Side chains at a nanobody interface with an AsnC family regulator

The target is an AsnC family transcriptional regulator from Alphaproteobacteria: MLKDDLRRILLDRVRTANPATYKGLADHLGLKPPQTIHRVTEALETLMAEDAAAGRPLLAALCVSRLEPGLPARGFFVAAEALGLFSGAPDGPEASAFHARELQRALDFYRRPGPDAS

The starting nanobody, numbered sequentially like the target, is: ELQLVESGGGLVQAGGSLTVSCAASGFLASTDHVGWSRQAPGKERELVAGIIGPSILLYADTVKGRFTISRDNAKNTLYLQMNSLKPEDTAMYYCARITALAFGRNSYAYWGQGTQVTVSG

In silico complex, binder last:
């Protein structure tokens, strides 16, 4: 499934501290127009729901804006709010703090070998 | 298979009101995010309103306070109530399934034929 391939790619990137853009993920997955960004974001949003339900850090925190490197797309915060993980303006200091914490949680959590590493 | 069909467009004088509808045939879960986009001649398509999950409403700054998005789950229908219409609102209006992550981007699935809204005056 596309989301399973995406999770695998993001696990590699988190383990090397190598953030991704939506376009970079689409290219890595070999997706071609049309609707490549929609397909990536749909799969990524499924991963966010899976991580949230499992109490795991959001792998999606590794996805950053192409236009503002190091910052996520504003949609990240909208998606996190829909999952009940964030509340606030998507472009304010609370959003930046949430993303920084979530990214650090992901780096700490997914760099460890775990039961699902096999 | 999900199909989305827009209707209710027409010609309206500036300052007037119009409601457009989007009928879904097929399955549309309450967890699916939906929205309205529009495309004016010579311009890129833009998201104007969205419903994310059961209750989060989003509006583009250009329509905030004038447009209201709603969903009637019993009728499987999405609405956009447009008030205080301006000539700049003239566009083809499309409903679509969207993702929260793509909010603010031109990234939509399930394009219908659209419904034309024309604001004169």

Every structure and binding effect described here is computed rather than measured.

If we introduce Y108→Q into the binder, we see far looser predicted binding. This CDR3 tyrosine only grazes the target's Q35 and H38, yet the variant has no reliable bound pose. Such light contacts do not explain so large a loss.

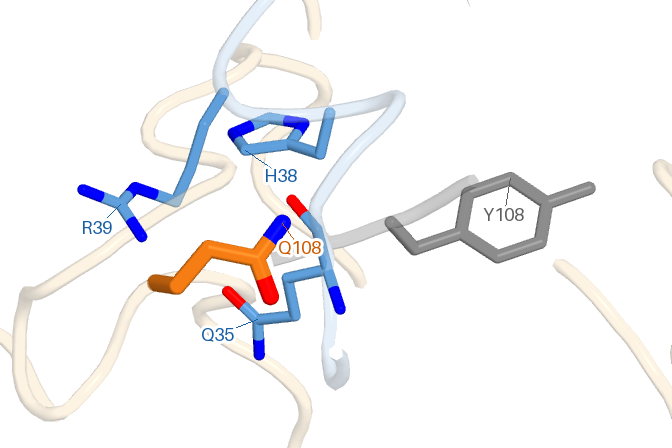
Y108→Q overlaid on the earlier pose near target Q35, H38 and R39, with the old side chain gray, the new one orange and target residues blue. The close-ups each come from a single predicted structure, whose polar contacts are dashed; the description keeps to bonds found in a majority of the models.

Carrying Y108→R, the modelled complex appears far less stable than the running best, still the starting design. Again no pose is dependable. Since both polar replacements fare badly, the aromatic ring may help shape CDR3.

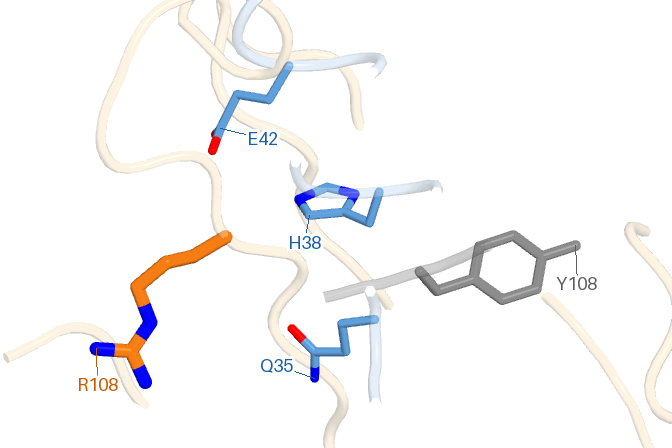
Y108→R overlaid on the earlier pose, with target Q35, H38 and E42.

The T99→S variant's predicted grip is looser than before. In CDR3, T99 hydrogen-bonds to target T41 and packs against T41 and E42. Serine keeps the hydroxyl but yields no trustworthy pose, which suggests that threonine's methyl group matters for the fit.

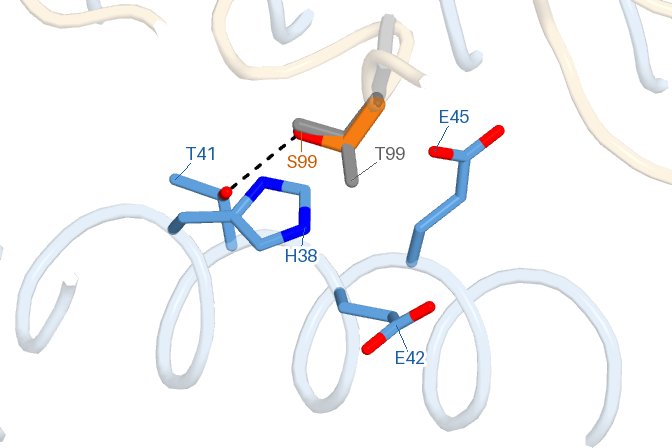
T99→S beside target H38, T41, E42 and E45.

Following I52→V + A100→K, the complex is predicted to be far less stable. I52 in CDR2 rests on target V78, while A100 in CDR3 lies against V78 and A79 and bonds through its backbone to E45. The variant cannot be placed with confidence. Lysine may be too long for this spot, though the shortening at 52 could contribute.

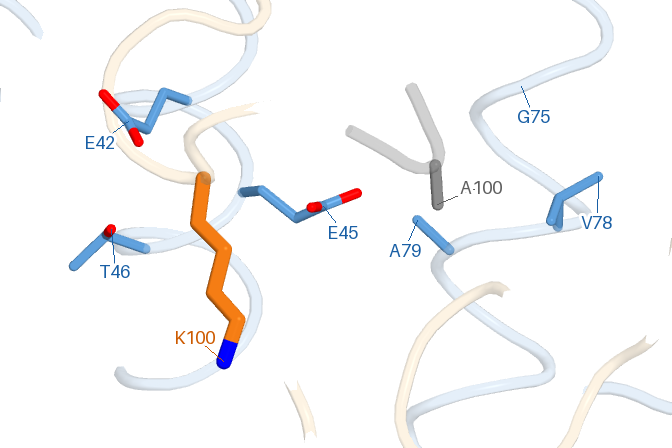
A100→K overlaid on the earlier pose, near target E45, V78 and A79.

With L101→Y + A109→E, computed affinity falls sharply. L101 in CDR3 nestles among target T41, L44, E45, M48, F76 and A79, with backbone hydrogen bonds to Y22 and E45, and the binder's A109 meets target H38. No convincing pose remains. Tyrosine may overfill a largely hydrophobic pocket, but its effect cannot be separated from the glutamate's.

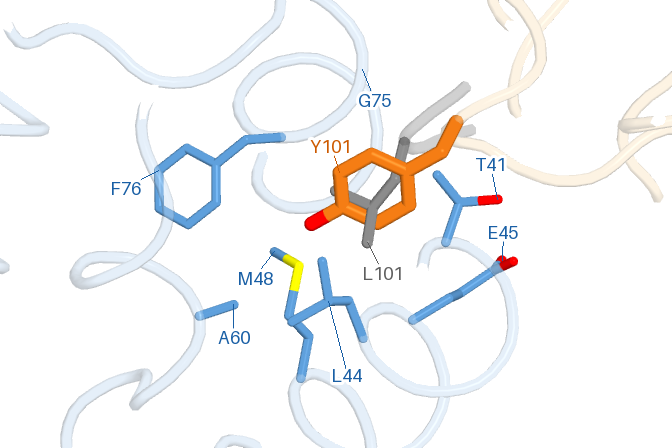
L101→Y among target L44, E45, M48 and F76.

The modelled grip of the A100→S + F103→L + S107→F variant loosens greatly. Beforehand, A100 fits against target V78 and A79, F103 brushes G75, and S107 touches I37 while hydrogen-bonding to the backbone of H38. Phenylalanine cannot form that bond and adds bulk, but with the new pose uncertain, any of these substitutions may be responsible.

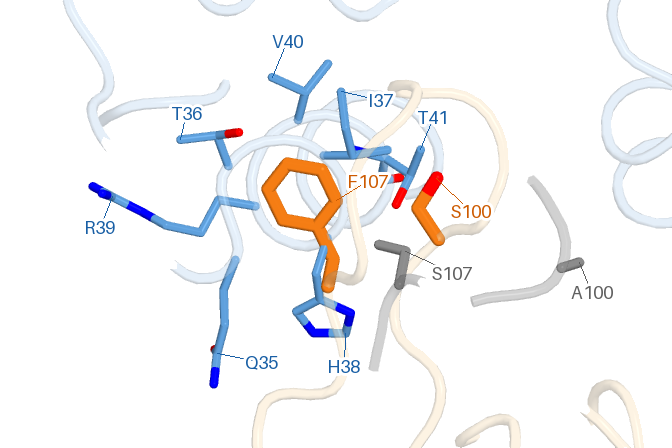
A100→S and S107→F overlaid on the earlier pose, with target I37, H38 and T41.

If we introduce G104→D, we see tighter predicted binding. The CDR3 glycine has no steady partner, whereas aspartate just reaches target R74, and the binder's F103 now settles against target G75 and V78. An acid near arginine plausibly helps, as may a less flexible loop. This variant becomes the running best.

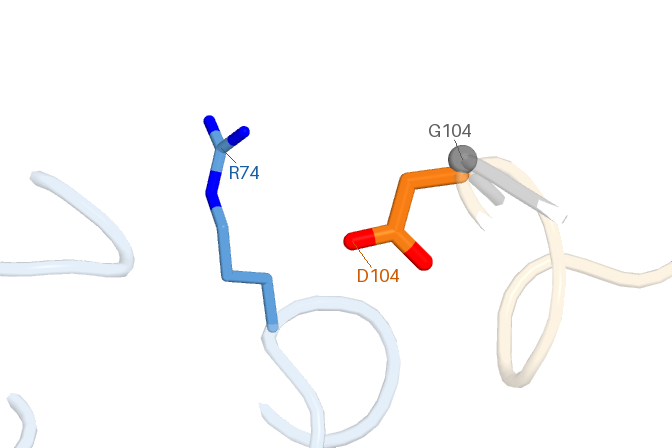
G104→D beside target R74.

Carrying H33→N + A102→G + R105→F, the modelled complex appears more stable than the running best. N33 in CDR1 preserves the hydrogen bond to target E45, and G102 eases away from T41. Where R105 only skims target Y22, phenylalanine lies against Y22, I37 and A73. Nearby, the binder's T99 adds contact with E45, L101 trades M48 and A79 for Y22 and G75, and F103 leaves G75. Covering a nonpolar patch with a ring is a plausible benefit, although no substitution is tested alone. All three are carried forward.

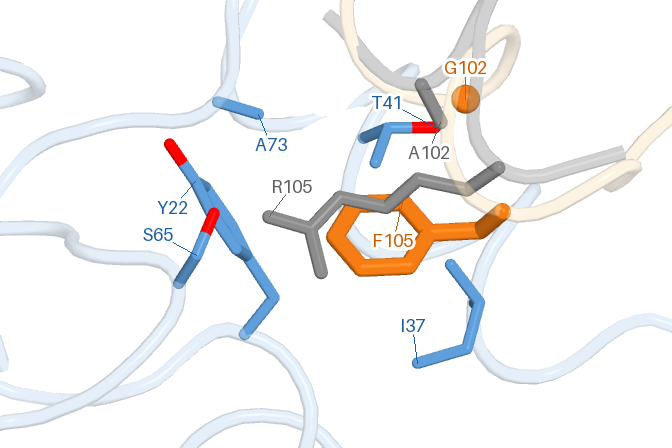
R105→F and A102→G with target Y22, I37, T41 and A73.

The I56→K variant's computed grip is looser than before. This CDR2 isoleucine spans V78, E81 and A82 on a target helix. Lysine exchanges that packing for a salt bridge to E81, and the binder's N33 loses its bond to target E45. The charge pair apparently does not repay these losses.

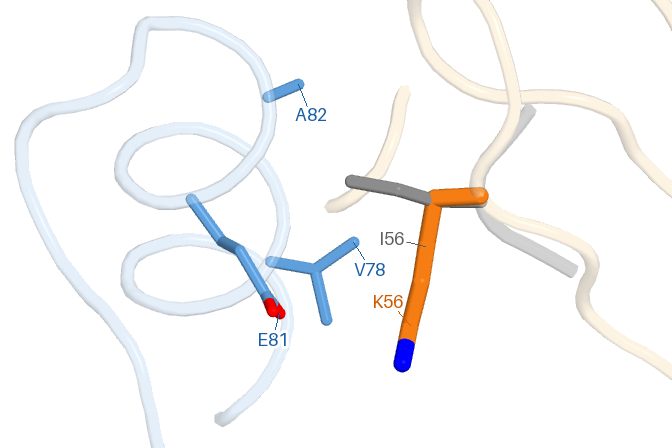
I56→K beside target V78, E81 and A82.

Following L58→V + D104→V, the predicted complex is less stable. In the running best, L58 in CDR2 leans on target V78, and D104 now forms a salt bridge with R74. V58 scarcely reaches V78, V104 only brushes target L67, A73 and R74, and the binder's L101 loses G75. Both shorter reach and lost charge may count.

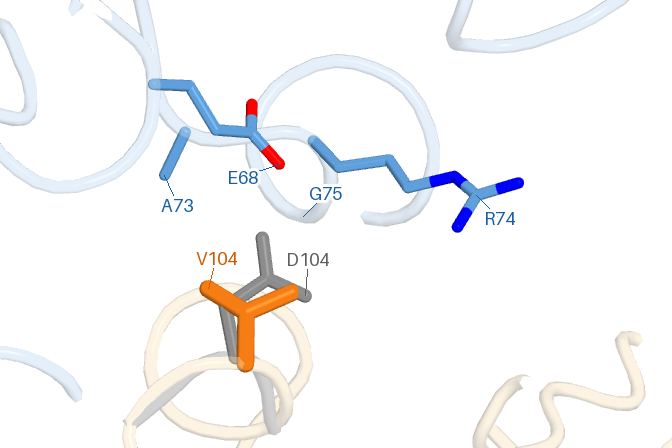
D104→V near target A73, R74 and G75.

With L58→F + R97→Q + S107→F, expected affinity falls steeply. Glutamine cannot keep the salt bridge between CDR3's R97 and target E42, F107 lacks the hydroxyl that bonds to H38, and F58 enlarges a residue already touching V78. Without a reliable pose, the cause stays unresolved.

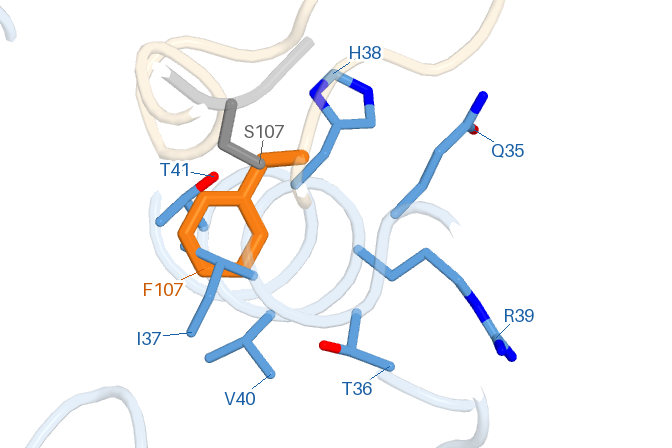
S107→F overlaid on the earlier pose, near target I37 and H38.

The predicted grip of the G102→T variant loosens. Glycine lightly touches target T41, while threonine finds no lasting partner. The binder's L101 loses target L44 and F76, and D104 gives up its R74 salt bridge for contact with A73 and a bond to the G75 backbone. A branched side chain here seems to displace its neighbors.

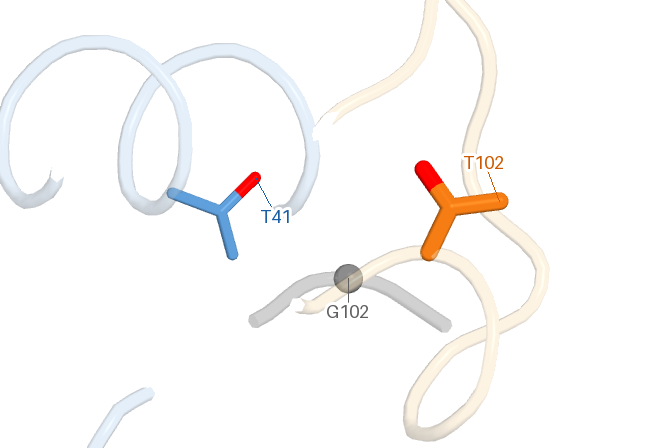
G102→T beside target T41.

If we introduce I56→E, we see far looser predicted binding. Isoleucine's packing against target V78, E81 and A82 gives way to an uncertain pose. Both charged replacements probably sacrifice nonpolar contact, and repulsion from E81 may explain why glutamate does worse than lysine.

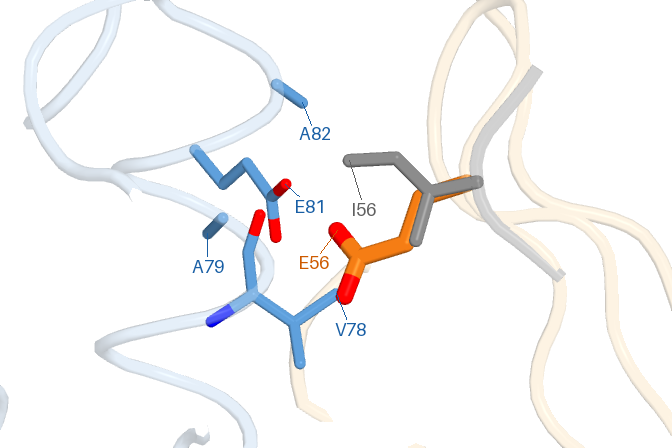
I56→E overlaid on the earlier pose, with target V78, E81 and A82.

Carrying I56→L + F103→W + F105→L, the modelled complex appears about as stable as the running best. L56 keeps target V78 but loses E81 and A82, L105 keeps Y22 and A73 but loses I37, and neither ring at 103 makes steady contact. Hydrophobic exchanges seem tolerable in this combination, but the running best is unchanged.

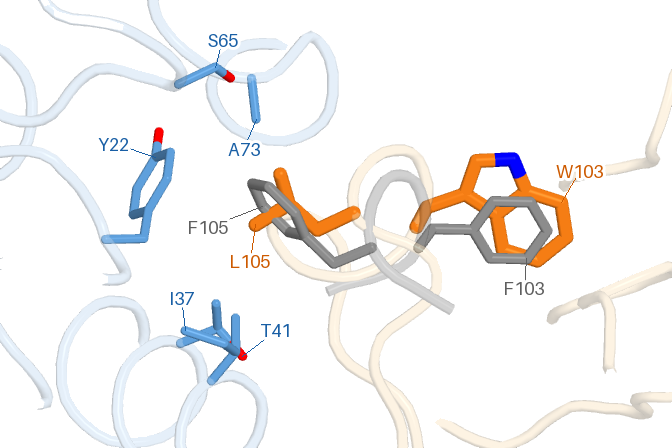
F105→L and F103→W with target Y22, I37 and A73.

The A100→Y + A109→S variant's computed grip is far looser than before. Tyrosine retains alanine's contacts and adds packing against target E45, while S109 still meets H38. Elsewhere, however, the binder's N33 loses its bond to E45, I52 loses V78, and I56 loses E81. The large ring may wedge CDR1 and CDR2 away, though serine could share the blame.

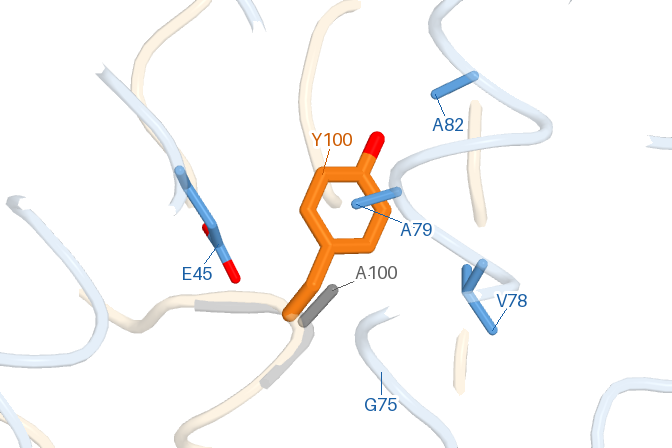
A100→Y among target E45, G75, V78 and A79.

Following A100→N + Y108→N, the complex is predicted to be far less stable. Asparagine brings a larger, polar group to alanine's seat against target G75, V78 and A79, and the binder's ring near target Q35 and H38 is gone. No credible pose emerges, and either change could account for that.

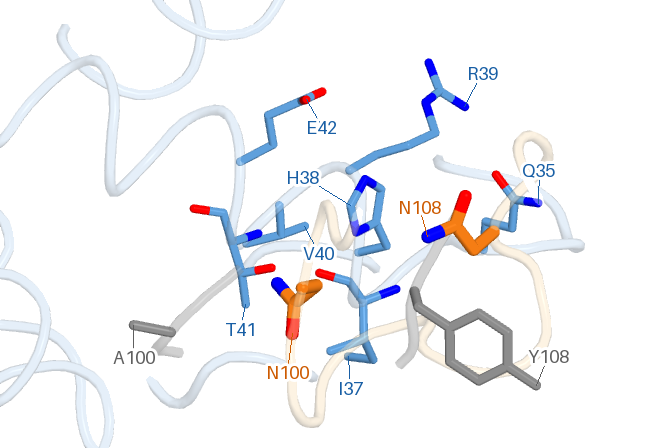
A100→N and Y108→N overlaid on the earlier pose, with target Q35, H38 and E42.

With F103→W + S107→V, predicted affinity rises. Valine gives up serine's hydrogen bond to the target H38 backbone but packs against both I37 and H38, so a compact nonpolar group may suit this site. Tryptophan, like phenylalanine, has no steady target contact, though an indirect contribution remains possible. Both substitutions join the running best.

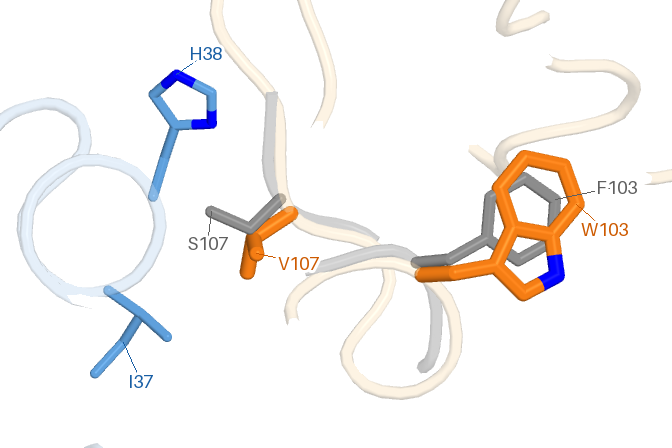
S107→V and F103→W with target I37 and H38.

The modelled grip of the L58→Y + R97→H + A100→H variant loosens greatly. Histidine, shorter than arginine and mostly neutral, is an unlikely stand-in for the salt bridge to target E42, while Y58 and H100 add bulk where leucine and alanine meet target V78. The pose is unreliable, so these remain inferences.

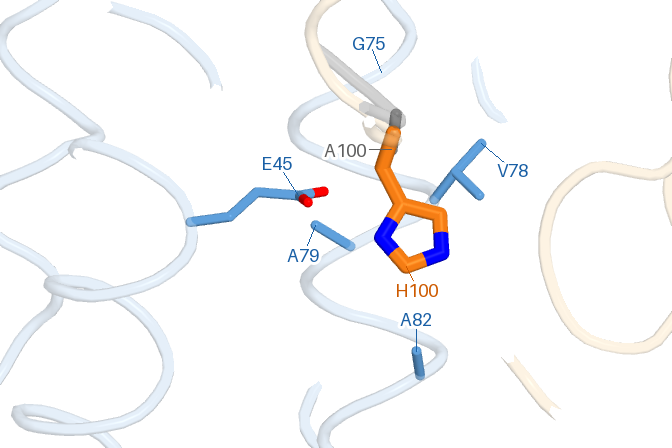
A100→H near target E45, G75, V78 and A79.

If we introduce R97→D + T99→Y + A109→R, we see far looser predicted binding. Aspartate would face the like charge of target E42, tyrosine replaces a compact hydrogen-bonding partner of T41, and arginine may crowd H38 where alanine fits. The variant has no dependable pose, and no single cause can be assigned.

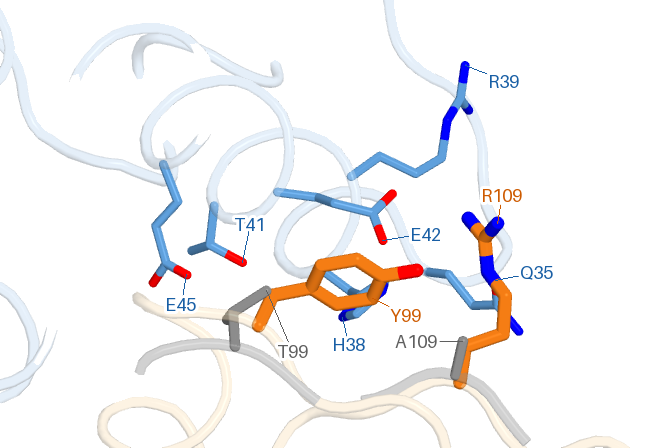
T99→Y and A109→R overlaid on the earlier pose, with target H38, T41 and E42.

The best design overall carries H33→N + A102→G + F103→W + G104→D + R105→F + S107→V. Its interface is confidently modelled, and it is predicted to bind far better than the start. Its sequence is: ELQLVESGGGLVQAGGSLTVSCAASGFLASTDNVGWSRQAPGKERELVAGIIGPSILLYADTVKGRFTISRDNAKNTLYLQMNSLKPEDTAMYYCARITALGWDFNVYAYWGQGTQVTVSG

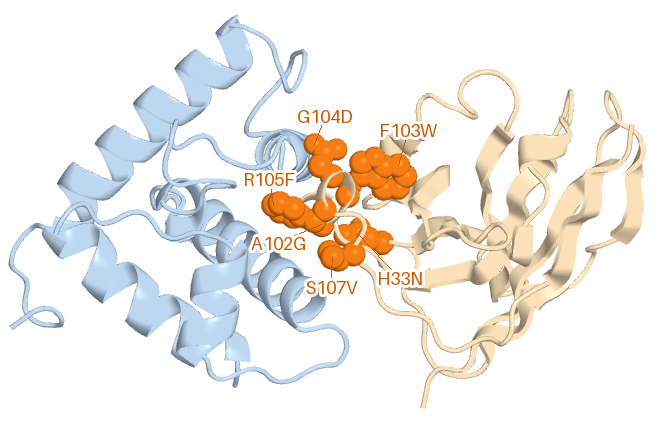
The whole final complex, with the target pale blue, the binder pale orange and side chains that differ from the start as orange spheres.

Against this target, the predictions favor a binder whose CDR3 carries most of the interface. It offers a positive R97 to target E42, a threonine at 99 to T41, a small A100 to G75, V78 and A79, and a leucine at 101 to the pocket around L44 and F76. Further along, they favor an acid at 104 for target R74, a hydrophobic residue at 105 for Y22 and A73, and compact V107 and A109 at the I37 and H38 patch. Outside CDR3, N33 hydrogen-bonds to target E45, and aliphatic residues at 52, 56 and 58 cover V78.

The predictions disfavor charge at binder position 56, serine at 99, threonine at 102 and polar replacements for Y108. Evidence from combined substitutions also argues against losing the charge at 97 or 104, enlarging A100, or placing an aromatic ring at 101 or 107.